# Reading an antibody interface, step by step

The starting design is an antibody Fv, with chains VH and VL, modelled against a putative exported protein from Aliivibrio, or possibly one domain of it.

Target: MKKILLSLSVLLFSANLSAAPMIEKNRVVCDNQKSMKVFLNRKDNGKAKLPSDCKKLDYKRKGKVIKTFPNKGFVEFETKAGQTFYAPTSAVKR

Starting design: VH: EVHLLESGGNLVQPGGSLRLSCAASGFTFSSGRFSWVRQAPGKGLEWVSGVKLKGDKTDYADAVKGRFTITRDNSKNTLYLQMNSLRAEDTAIYYCAKHILYITTFALDSWGQGTLVTVSS VL: DIQMTQSPSSLSASVGDRVTITCQASQDIYKQLAWYQQKPGKAPELRIYDRNNLHTGVPSRFSGSGSGTDFTFTISSLQPEDIATYYCQQLDPLPFTFGPGTKVDIK

This is the structural model for those sequences.
């Protein structure tokens, strides 16, 4: 039996990365890994103060992911203005 | 108190080279992000170049790309602009400026007094 | 590159007048706009960042508003020391482009 369909899976893999990524409005970002870890590990009760190195975004930021930290649950993101920060992996939208 | 002082502006011929310096004090220099901004006589402001924290990423306006190099020396609290292949249109007052140190805000909150570069035969 | 325009290019007003300057970006820059004051023979000075936040020590007669592509800078009661050229600057994305400036004089 024919195995012609294997070549199509390679084409699908290469086509799915065309959109510029962004960090959405209202997501928390931090200027260092330590503060991002603190944020991700907090028990959320609505009263928790953000680390001073973190801020909730008031509008979306377009840019690119410049490094991933899969075991830590965050990425390093660079905005189109050239600013870098750390954001939760789940905050990245394409 | 943040203080930035440019030096090295001079009269040079077209095709010449010049190195500008910006001495900084009153803040932790290594945590700063900086830009060079120029202003031709009687004209508006033009962003020229910027350097991120620790000097690991630099950016340039198209008009100067390949001719100008921004660097920082954190041990001397000094920002530099190496200008090569100078042209008459590079004649301007050159300002160094520091960006606000917030993660979501970029504005240039401190400026030097500028140094004049004249490119003329 | 984002192109920035300003209106008017120059104006004259009396002491105590309300002065309004506008700035327009060629594309959406959200809130990433700063306003600078440059007095004759001096370096520029930051007045407003993130479209509407006063920089430390800036008098409350200065204000900013807008978002997206259209921005306004206001001096609620013009003072003699406000004679200057005012520039807007967009700060997202690189390269950071300035508007052409608005010259403000006292008549």
């Amino acid at each position: 039996m024919k195995k012609i369909l294997l070549s199509l899976s390679v084409l699908l893999f290469s086509a799915n990365l065309s959109a510029a990524p962004m960090i959405e409005k209202n997501r928390v970002v931090c200027d260092n890994q330590k503060s991002m870890k603190v944020f991700l590990n907090r028990k959320d009760n609505g009263k928790a103060k953000l680390p001073s190195d973190c801020k909730k975004l008031d509008y979306k930021r377009k840019g690119k992911v410049i490094k991933t930290f899969p075991n830590k649950g965050f990425v390093e993101f660079e905005t189109k203005a050239g600013q870098t920060f750390y954001a939760p992996t789940s905050a990245v939208k394409r | 108190e943040v203080h930035l002082l440019e030096s090295g502006g001079n009269l040079v011929q077209p095709g010449g080279s010049l190195r500008l310096s910006c001495a900084a004090s009153g803040f932790t220099f290594s945590s700063g992000r900086f830009s060079w901004v120029r202003q031709a006589p009687g004209k508006g402001l033009e962003w020229v170049s910027g350097v991120k924290l620790k000097g690991d990423k630099t950016d340039y306006a198209d008009a100067v790309k390949g001719r100008f190099t921004i660097t920082r020396d954190n041990s001397k609290n000094t920002l530099y602009l190496q200008m090569n292949s100078l042209r008459a249109e590079d004649t301007a007052i050159y300002y160094c400026a520091k960006h606000i140190l917030y993660i979501t805000t970029f504005a240039l909150d401190s400026w030097g007094q500028g140094t004049l570069v004249t490119v003329s035969s | 590159d984002i192109q920035m325009t300003q209106s008017p290019s120059s104006l004259s007003a009396s002491v105590g007048d309300r002065v309004t300057i506008t700035c327009q970006a060629s594309q959406d820059i959200y809130k990433q706009l700063a306003w600078y004051q440059q007095k004759p023979g001096k370096a520029p000075e930051l007045r407003i960042y993130d479209r509407n936040n006063l920089h430390t020590g800036v008098p409350s007669r200065f204000s900013g508003s807008g978002s997206g592509t259209d921005f306004t800078f206001t001096i609620s009661s013009l003072q003699p020391e406000d004679i200057a050229t005012y520039y807007c600057q967009q700060l997202d994305p690189l390269p950071f482009t300035f508007g052409p400036g608005t010259k403000v004089d006292i008549k």

Numbering is sequential along each chain. Binder residues are marked VH or VL, and unmarked residues belong to the target. All structures and outcomes here come from computation, not laboratory measurement.

CDR-H3 lies against the target's Val29, Asp31, Lys55 and Gln83. In CDR-H2, VH Lys52 and Lys57 form salt bridges with Glu78. CDR-L1 meets the loop from Asp58 to Lys60, while CDR-L3 and VH Arg33 of CDR-H1 gather around Lys80 and Ala81. Each step modifies the best design so far and is compared with it.

## Step 1

Q: What happens when VL Phe96, in CDR-L3, changes to Arg?

A: The design ranks far worse and is dropped. The phenyl ring rested on Ala81, whereas the Arg variant cannot be placed on the target with confidence. A charged group probably suits that small nonpolar side chain poorly.

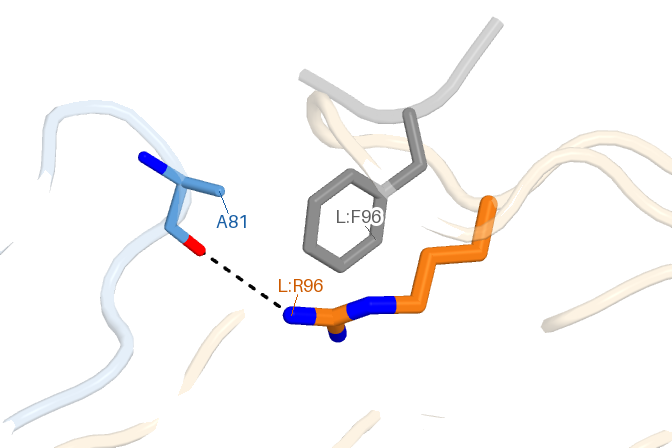
VL Phe96 to Arg beside Ala81, with the old side chain gray, the new one orange and target residues blue. These views use one predicted model apiece and draw its polar contacts as dashes; the text goes by what most predictions agree on, which may be fewer bonds.

## Step 2

Q: How do VH Arg33 to Lys, Tyr102 to His, Thr104 to Leu and Thr105 to Ser fare together?

A: The calculation disfavors them, so none is kept. VH Leu104 trades a hydrogen bond to Lys55 for nonpolar contact with Val29, Leu57 and Phe85, and its backbone bonds to Gln83. However, VH Ile103 loses its own bond to Gln83, and VH Lys33 lacks arginine's bond to Ala81. No single substitution can be blamed.

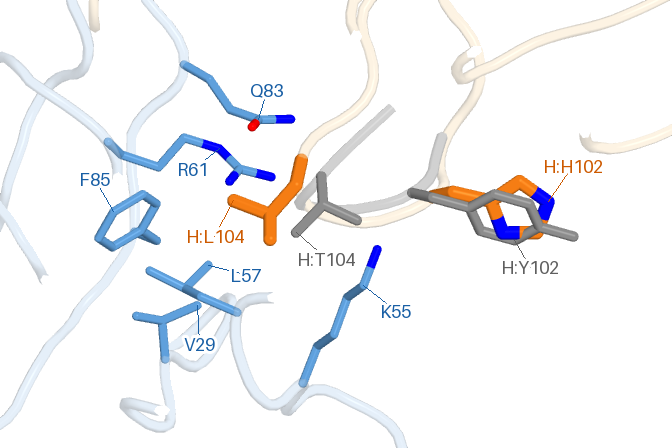
VH Thr104 to Leu and Tyr102 to His, with Val29, Lys55, Leu57, Gln83 and Phe85.

## Step 3

Q: What is the effect of VL Pro93 to Glu, in CDR-L3?

A: The predicted effect is positive, and this becomes the best design so far. Both residues lie against Lys80, while VL Asp92 stops packing against Ala81. The contacts do not explain the gain. A negative charge near lysine may help, although no salt bridge appears.

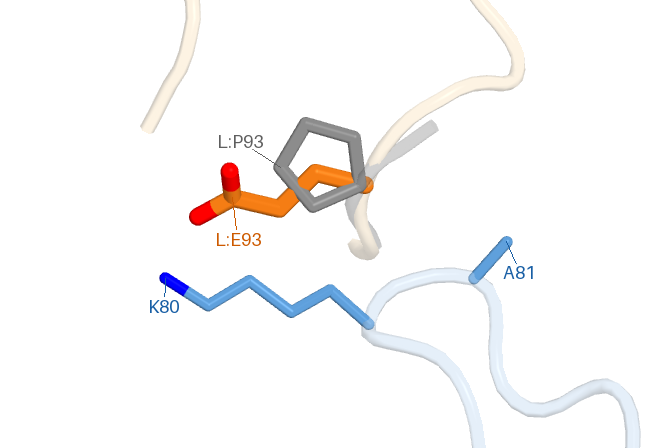
VL Pro93 to Glu, with Lys80 and Ala81.

## Step 4

Q: What follows from VH Phe106 to Leu with VL Gln32 to Asp, Leu94 to Phe and Phe96 to Leu?

A: The variant is expected to be a weaker binder and is set aside. VH Leu106 and VL Asp32 preserve the earlier contacts. VL Phe94 extends to Gly82, but VL Leu96 only grazes Ala81, so shifting bulk within CDR-L3 may loosen the fit.

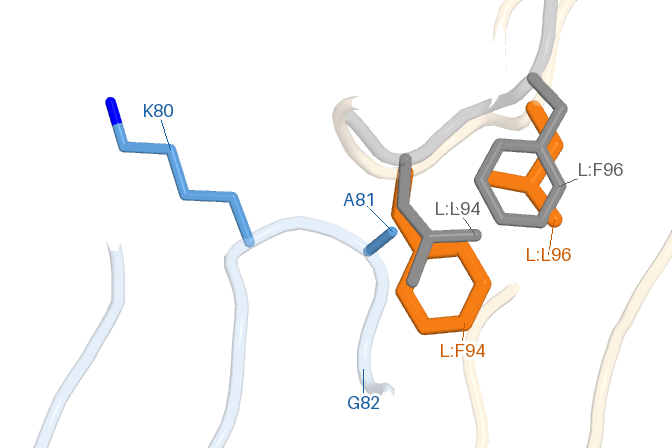
VL Leu94 to Phe and Phe96 to Leu, with Lys80, Ala81 and Gly82.

## Step 5

Q: How does VH Ile103 to Leu perform alongside VL Lys31 to Asp, Gln32 to Ile and Asp92 to Lys?

A: It ranks worse and goes no further. VH Leu103 keeps its contacts and adds Cys30, but VL loses its salt bridge to Asp58 and its hydrogen bonds to Tyr59 and Ala81. Those losses are a plausible cause, since aspartate repels Asp58 and an isoleucine side chain cannot hydrogen-bond.

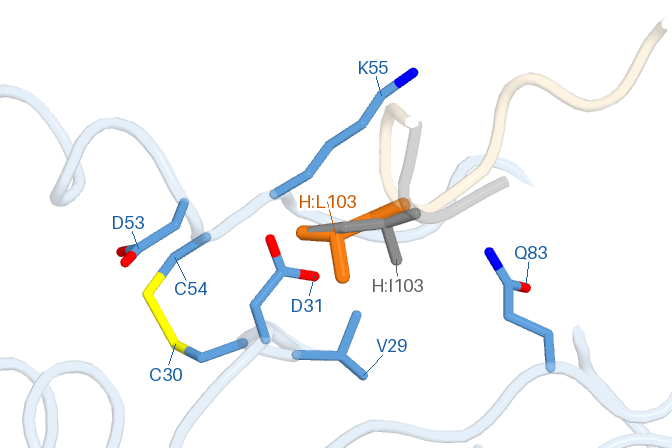
VH Ile103 to Leu, with Val29, Cys30, Asp31, Cys54, Lys55 and Gln83.

## Step 6

Q: What does VH Thr104 to Ile do alone?

A: The ranking is essentially unchanged, and Thr stays. The hydrogen bond to Lys55 gives way to packing against Lys55, Leu57 and Phe85, while VH Ile103 leaves Cys54. Polar and nonpolar contacts seem to trade evenly here.

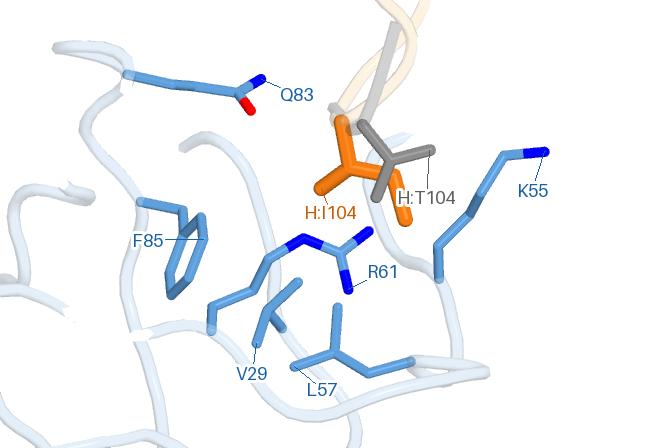
VH Thr104 to Ile, with Lys55, Leu57 and Phe85.

## Step 7

Q: What comes of VL Tyr30 to Trp, in CDR-L1?

A: This substitution is predicted to destabilize the complex, so Tyr remains. Tyrosine lies against both Tyr59 and Lys60, while tryptophan retains only Tyr59. The larger ring apparently fits this loop less well.

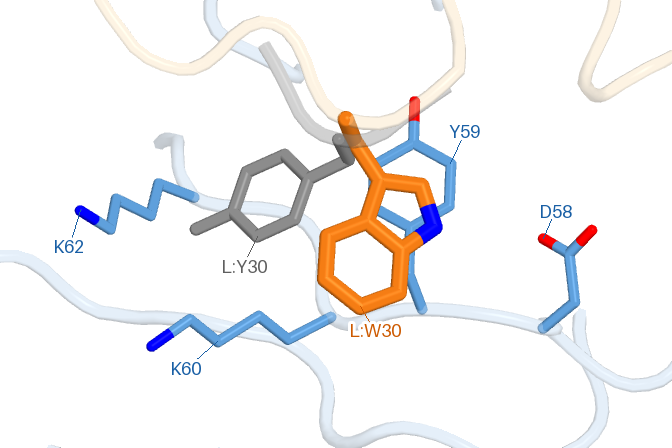
VL Tyr30 to Trp, with Tyr59 and Lys60.

## Step 8

Q: What about VH Arg33 to Leu and Lys57 to Val, with VL Tyr30 to Gln and Leu94 to Phe?

A: The calculation strongly disfavors the set, which is discarded. VL Gln30 adds a bond to the Lys60 backbone, and VL Phe94 keeps leucine's contacts. VH, though, gives up its hydrogen bond to Ala81 and a salt bridge to Glu78. The lost charge pairing may contribute, but it is not tested separately.

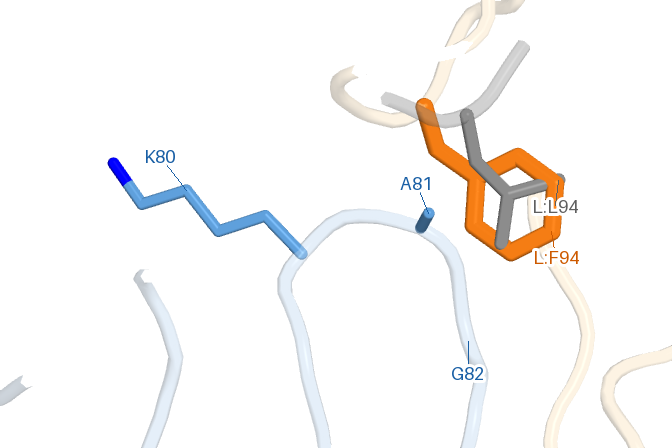
VL Leu94 to Phe, with Lys80, Ala81 and Gly82.

## Step 9

Q: How do VH Lys57 to Asp and Tyr102 to Arg combine with VL Leu91 to Ser and Leu94 to Ile?

A: Their predicted effect is negative, and they are not retained. VH Asp57 puts a negative charge beside Glu78, where lysine made a salt bridge. The other substituted positions keep similar contacts, making repulsion the likeliest explanation.

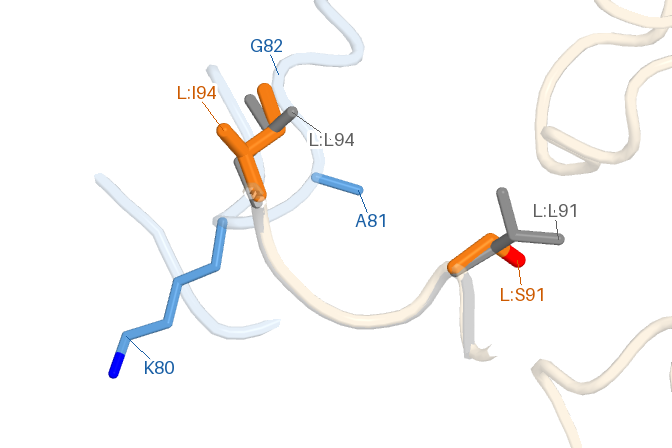
VL Leu94 to Ile and Leu91 to Ser, with Lys80 and Ala81.

## Step 10

Q: What results from VH Thr104 to Val with VL Tyr30 to Ile, Leu94 to Phe and Phe96 to His?

A: A weaker binder is expected, so the best design so far stands. VH Val104 spreads onto Leu57, Arg61, Gln83 and Phe85, VL Ile30 reaches Lys62, and VL His96 bonds to the Ala81 backbone. Meanwhile VL Lys31 loses its salt bridge to Asp58, VL Gln32 loses its bond to Tyr59, and VL Asp50 approaches the like-charged Asp58. These polar costs may outweigh the added packing.

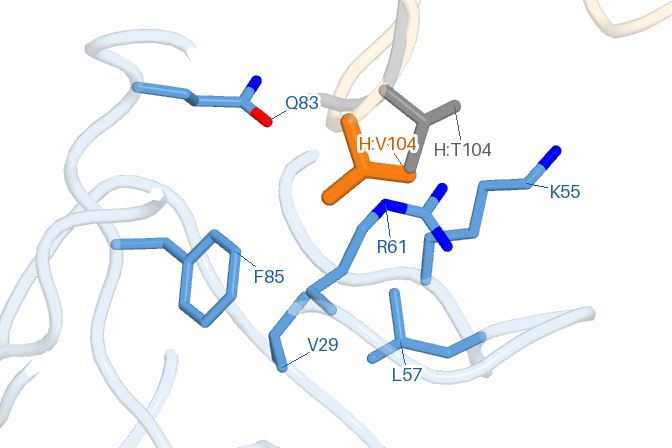
VH Thr104 to Val, with Lys55, Leu57, Arg61, Gln83 and Phe85.

## Step 11

Q: How does VL Phe96 to Ala fare?

A: It ranks worse and is dropped. Alanine makes no lasting contact where the ring touched Ala81. Together with step 1, this suggests that the position needs nonpolar bulk.

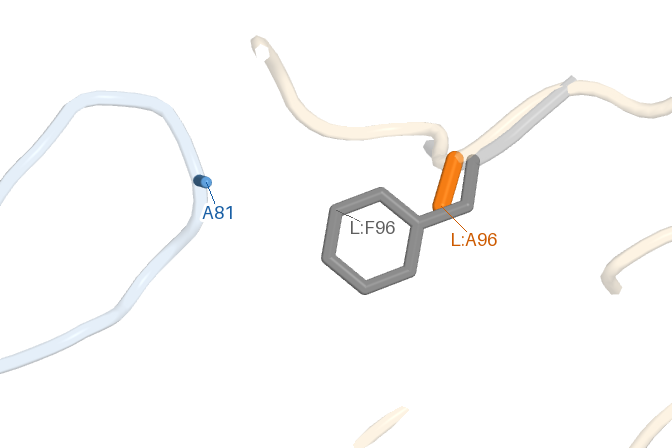
VL Phe96 to Ala, beside Ala81.

## Step 12

Q: What happens with VH Arg33 to Gln?

A: The predicted effect is neutral, and Arg stays. Glutamine loses the hydrogen bond to the Ala81 backbone without replacing it. That bond therefore seems dispensable, and its loss is unlikely to explain steps 2 and 8 alone.

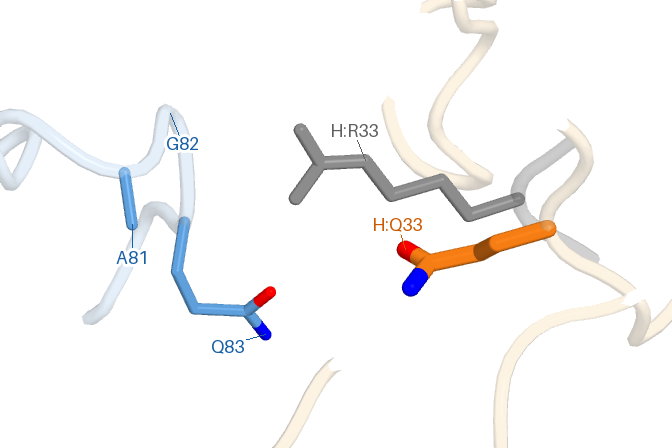
VH Arg33 to Gln, with Ala81, Gly82 and Gln83.

## Step 13

Q: What do VH Lys57 to Arg and Ile103 to Val do with VL Lys31 to His and Phe96 to Leu?

A: They are predicted to stabilize the complex, and all are carried forward. VH Arg57 keeps the Glu78 salt bridge and adds packing on Ile66, despite nearby Lys64. VH Val103 exchanges Cys54 for Cys30 and Phe85, and the VH Thr104 backbone bonds to Arg61. VL His31 holds Asp58 through a hydrogen bond, and VL Leu96 touches Ala81 more fully than in step 4.

Each substitution preserves its position's basic chemistry, which may allow a closer fit, but the credit belongs to the group.

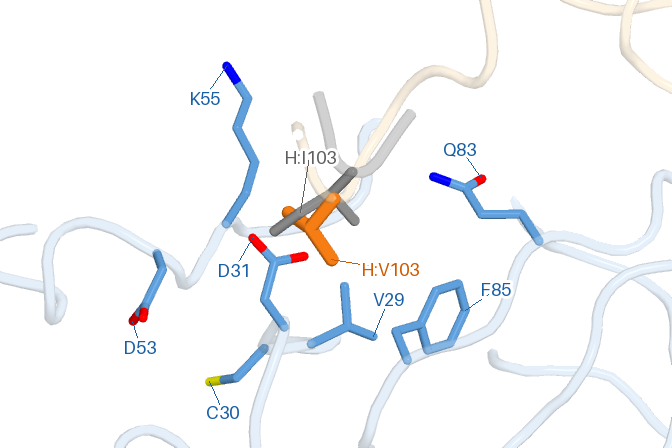
VH Ile103 to Val, with Val29, Cys30, Asp31, Lys55, Gln83 and Phe85.

## Step 14

Q: What is the result of VH Tyr102 to Phe, Thr104 to Ser and Phe106 to Thr, plus VL Leu91 to Val?

A: The design ranks about level and is not adopted. VH Ser104 supplies the hydrogen bond to Lys55 that VH Tyr102 made. VH Thr106 only brushes Gln83, but VH Arg33 now contacts Ala81 and Gly82. Neighbors appear to compensate for one another.

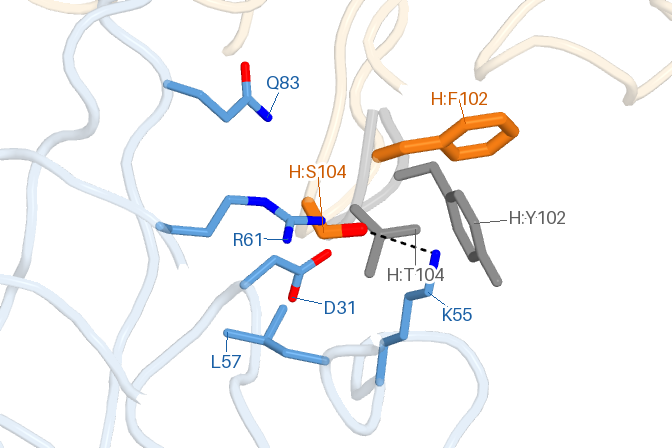
VH Thr104 to Ser and Tyr102 to Phe, with Lys55, Arg61 and Gln83.

## Step 15

Q: How does VH Thr105 to Ala compare?

A: The calculation has no clear preference, so Thr remains. This position bonds to Gln83 through its backbone, which alanine does equally well. VH Thr104 loses its bond to Arg61 at no evident cost.

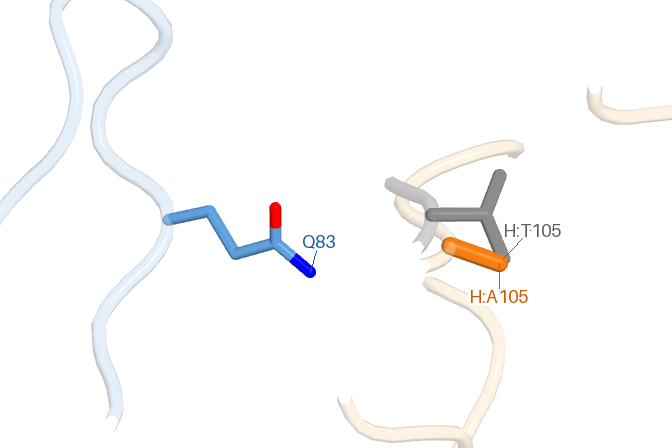
VH Thr105 to Ala, beside Gln83.

## Step 16

Q: What follows from VH Tyr102 to Leu, Val103 to Ala and Thr104 to Val, with VL Leu94 to Phe?

A: A much weaker binder is expected, and the set is discarded. VH Leu102 cannot make tyrosine's bond to Lys55. VH Ala103 still bonds to Gln83 but loses Val29, Cys30, Lys55 and Phe85. Leaving that largely nonpolar patch uncovered probably matters, although contacts with Ile66 and Arg61 also disappear.

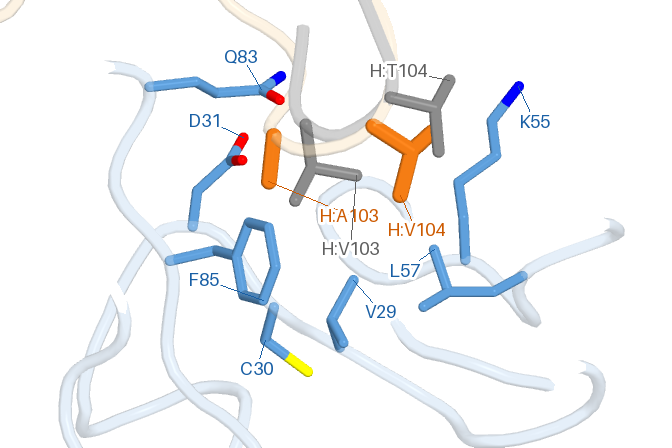
VH Val103 to Ala and Thr104 to Val, with Val29, Cys30, Asp31, Lys55, Leu57 and Phe85.

## Step 17

Q: How do VH Arg57 to Lys, Tyr102 to Asn and Val103 to Glu fare with VL Leu94 to Met?

A: They rank far worse and are not kept. VH Glu103 abandons the same patch and sits against the acidic Asp31. VH Asn102 loses Lys55, and VH Lys57 misses both Glu78 and Ile66. A new salt bridge from VL Asp92 to Lys62 apparently cannot offset these losses.

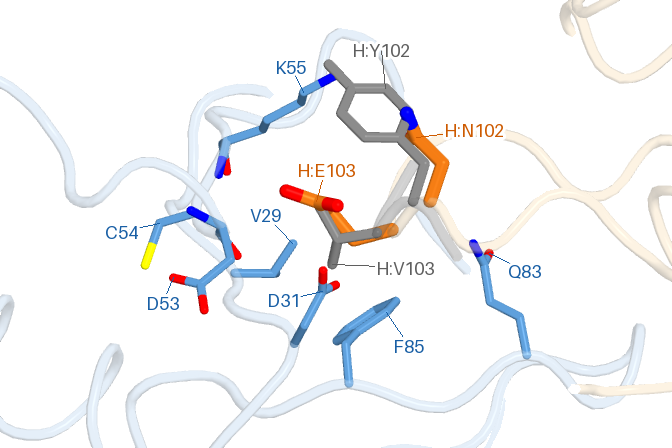
VH Val103 to Glu and Tyr102 to Asn, with Val29, Asp31, Lys55 and Phe85.

## What the target wants

The best design overall comes from step 13. It carries VH Lys57 to Arg and Ile103 to Val, with VL Lys31 to His, Pro93 to Glu and Phe96 to Leu. It ranks far better than the start, and its predicted interface is moderately confident.

Final design: VH: EVHLLESGGNLVQPGGSLRLSCAASGFTFSSGRFSWVRQAPGKGLEWVSGVKLKGDRTDYADAVKGRFTITRDNSKNTLYLQMNSLRAEDTAIYYCAKHILYVTTFALDSWGQGTLVTVSS VL: DIQMTQSPSSLSASVGDRVTITCQASQDIYHQLAWYQQKPGKAPELRIYDRNNLHTGVPSRFSGSGSGTDFTFTISSLQPEDIATYYCQQLDELPLTFGPGTKVDIK

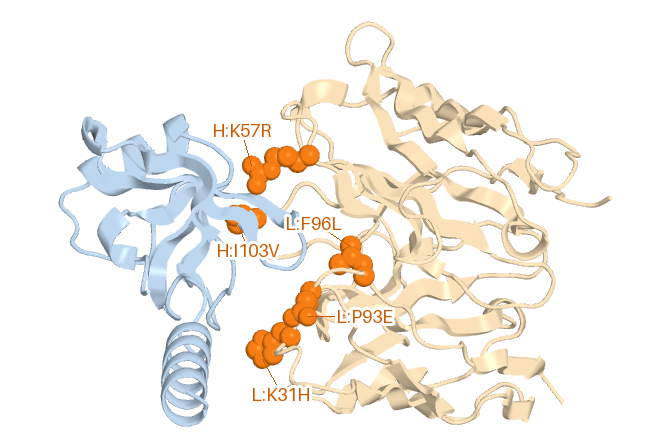
The final complex, with the target pale blue, the binder pale orange and side chains that differ from the start as orange spheres.

The predictions favor a compact, branched nonpolar residue at VH 103 to cover Val29, Cys30 and Phe85, and positive charges at VH 52 and 57 facing Glu78. In CDR-L1 they favor Tyr over Trp at VL 30, with polar partners for Asp58 and Tyr59 at VL 31 and 32. In CDR-L3 they favor Glu at VL 93 near Lys80 and nonpolar bulk at VL 96 against Ala81. VL Leu94 pairs its backbone with Lys80, and every design replacing it ranks worse, though always with other substitutions present. VH 33, 104 and 105 tolerate some change.

The clearest things to avoid are Arg or Ala at VL 96. Evidence from combined substitutions also argues against Ala or Glu at VH 103 and against acidic residues facing Glu78 or Asp58.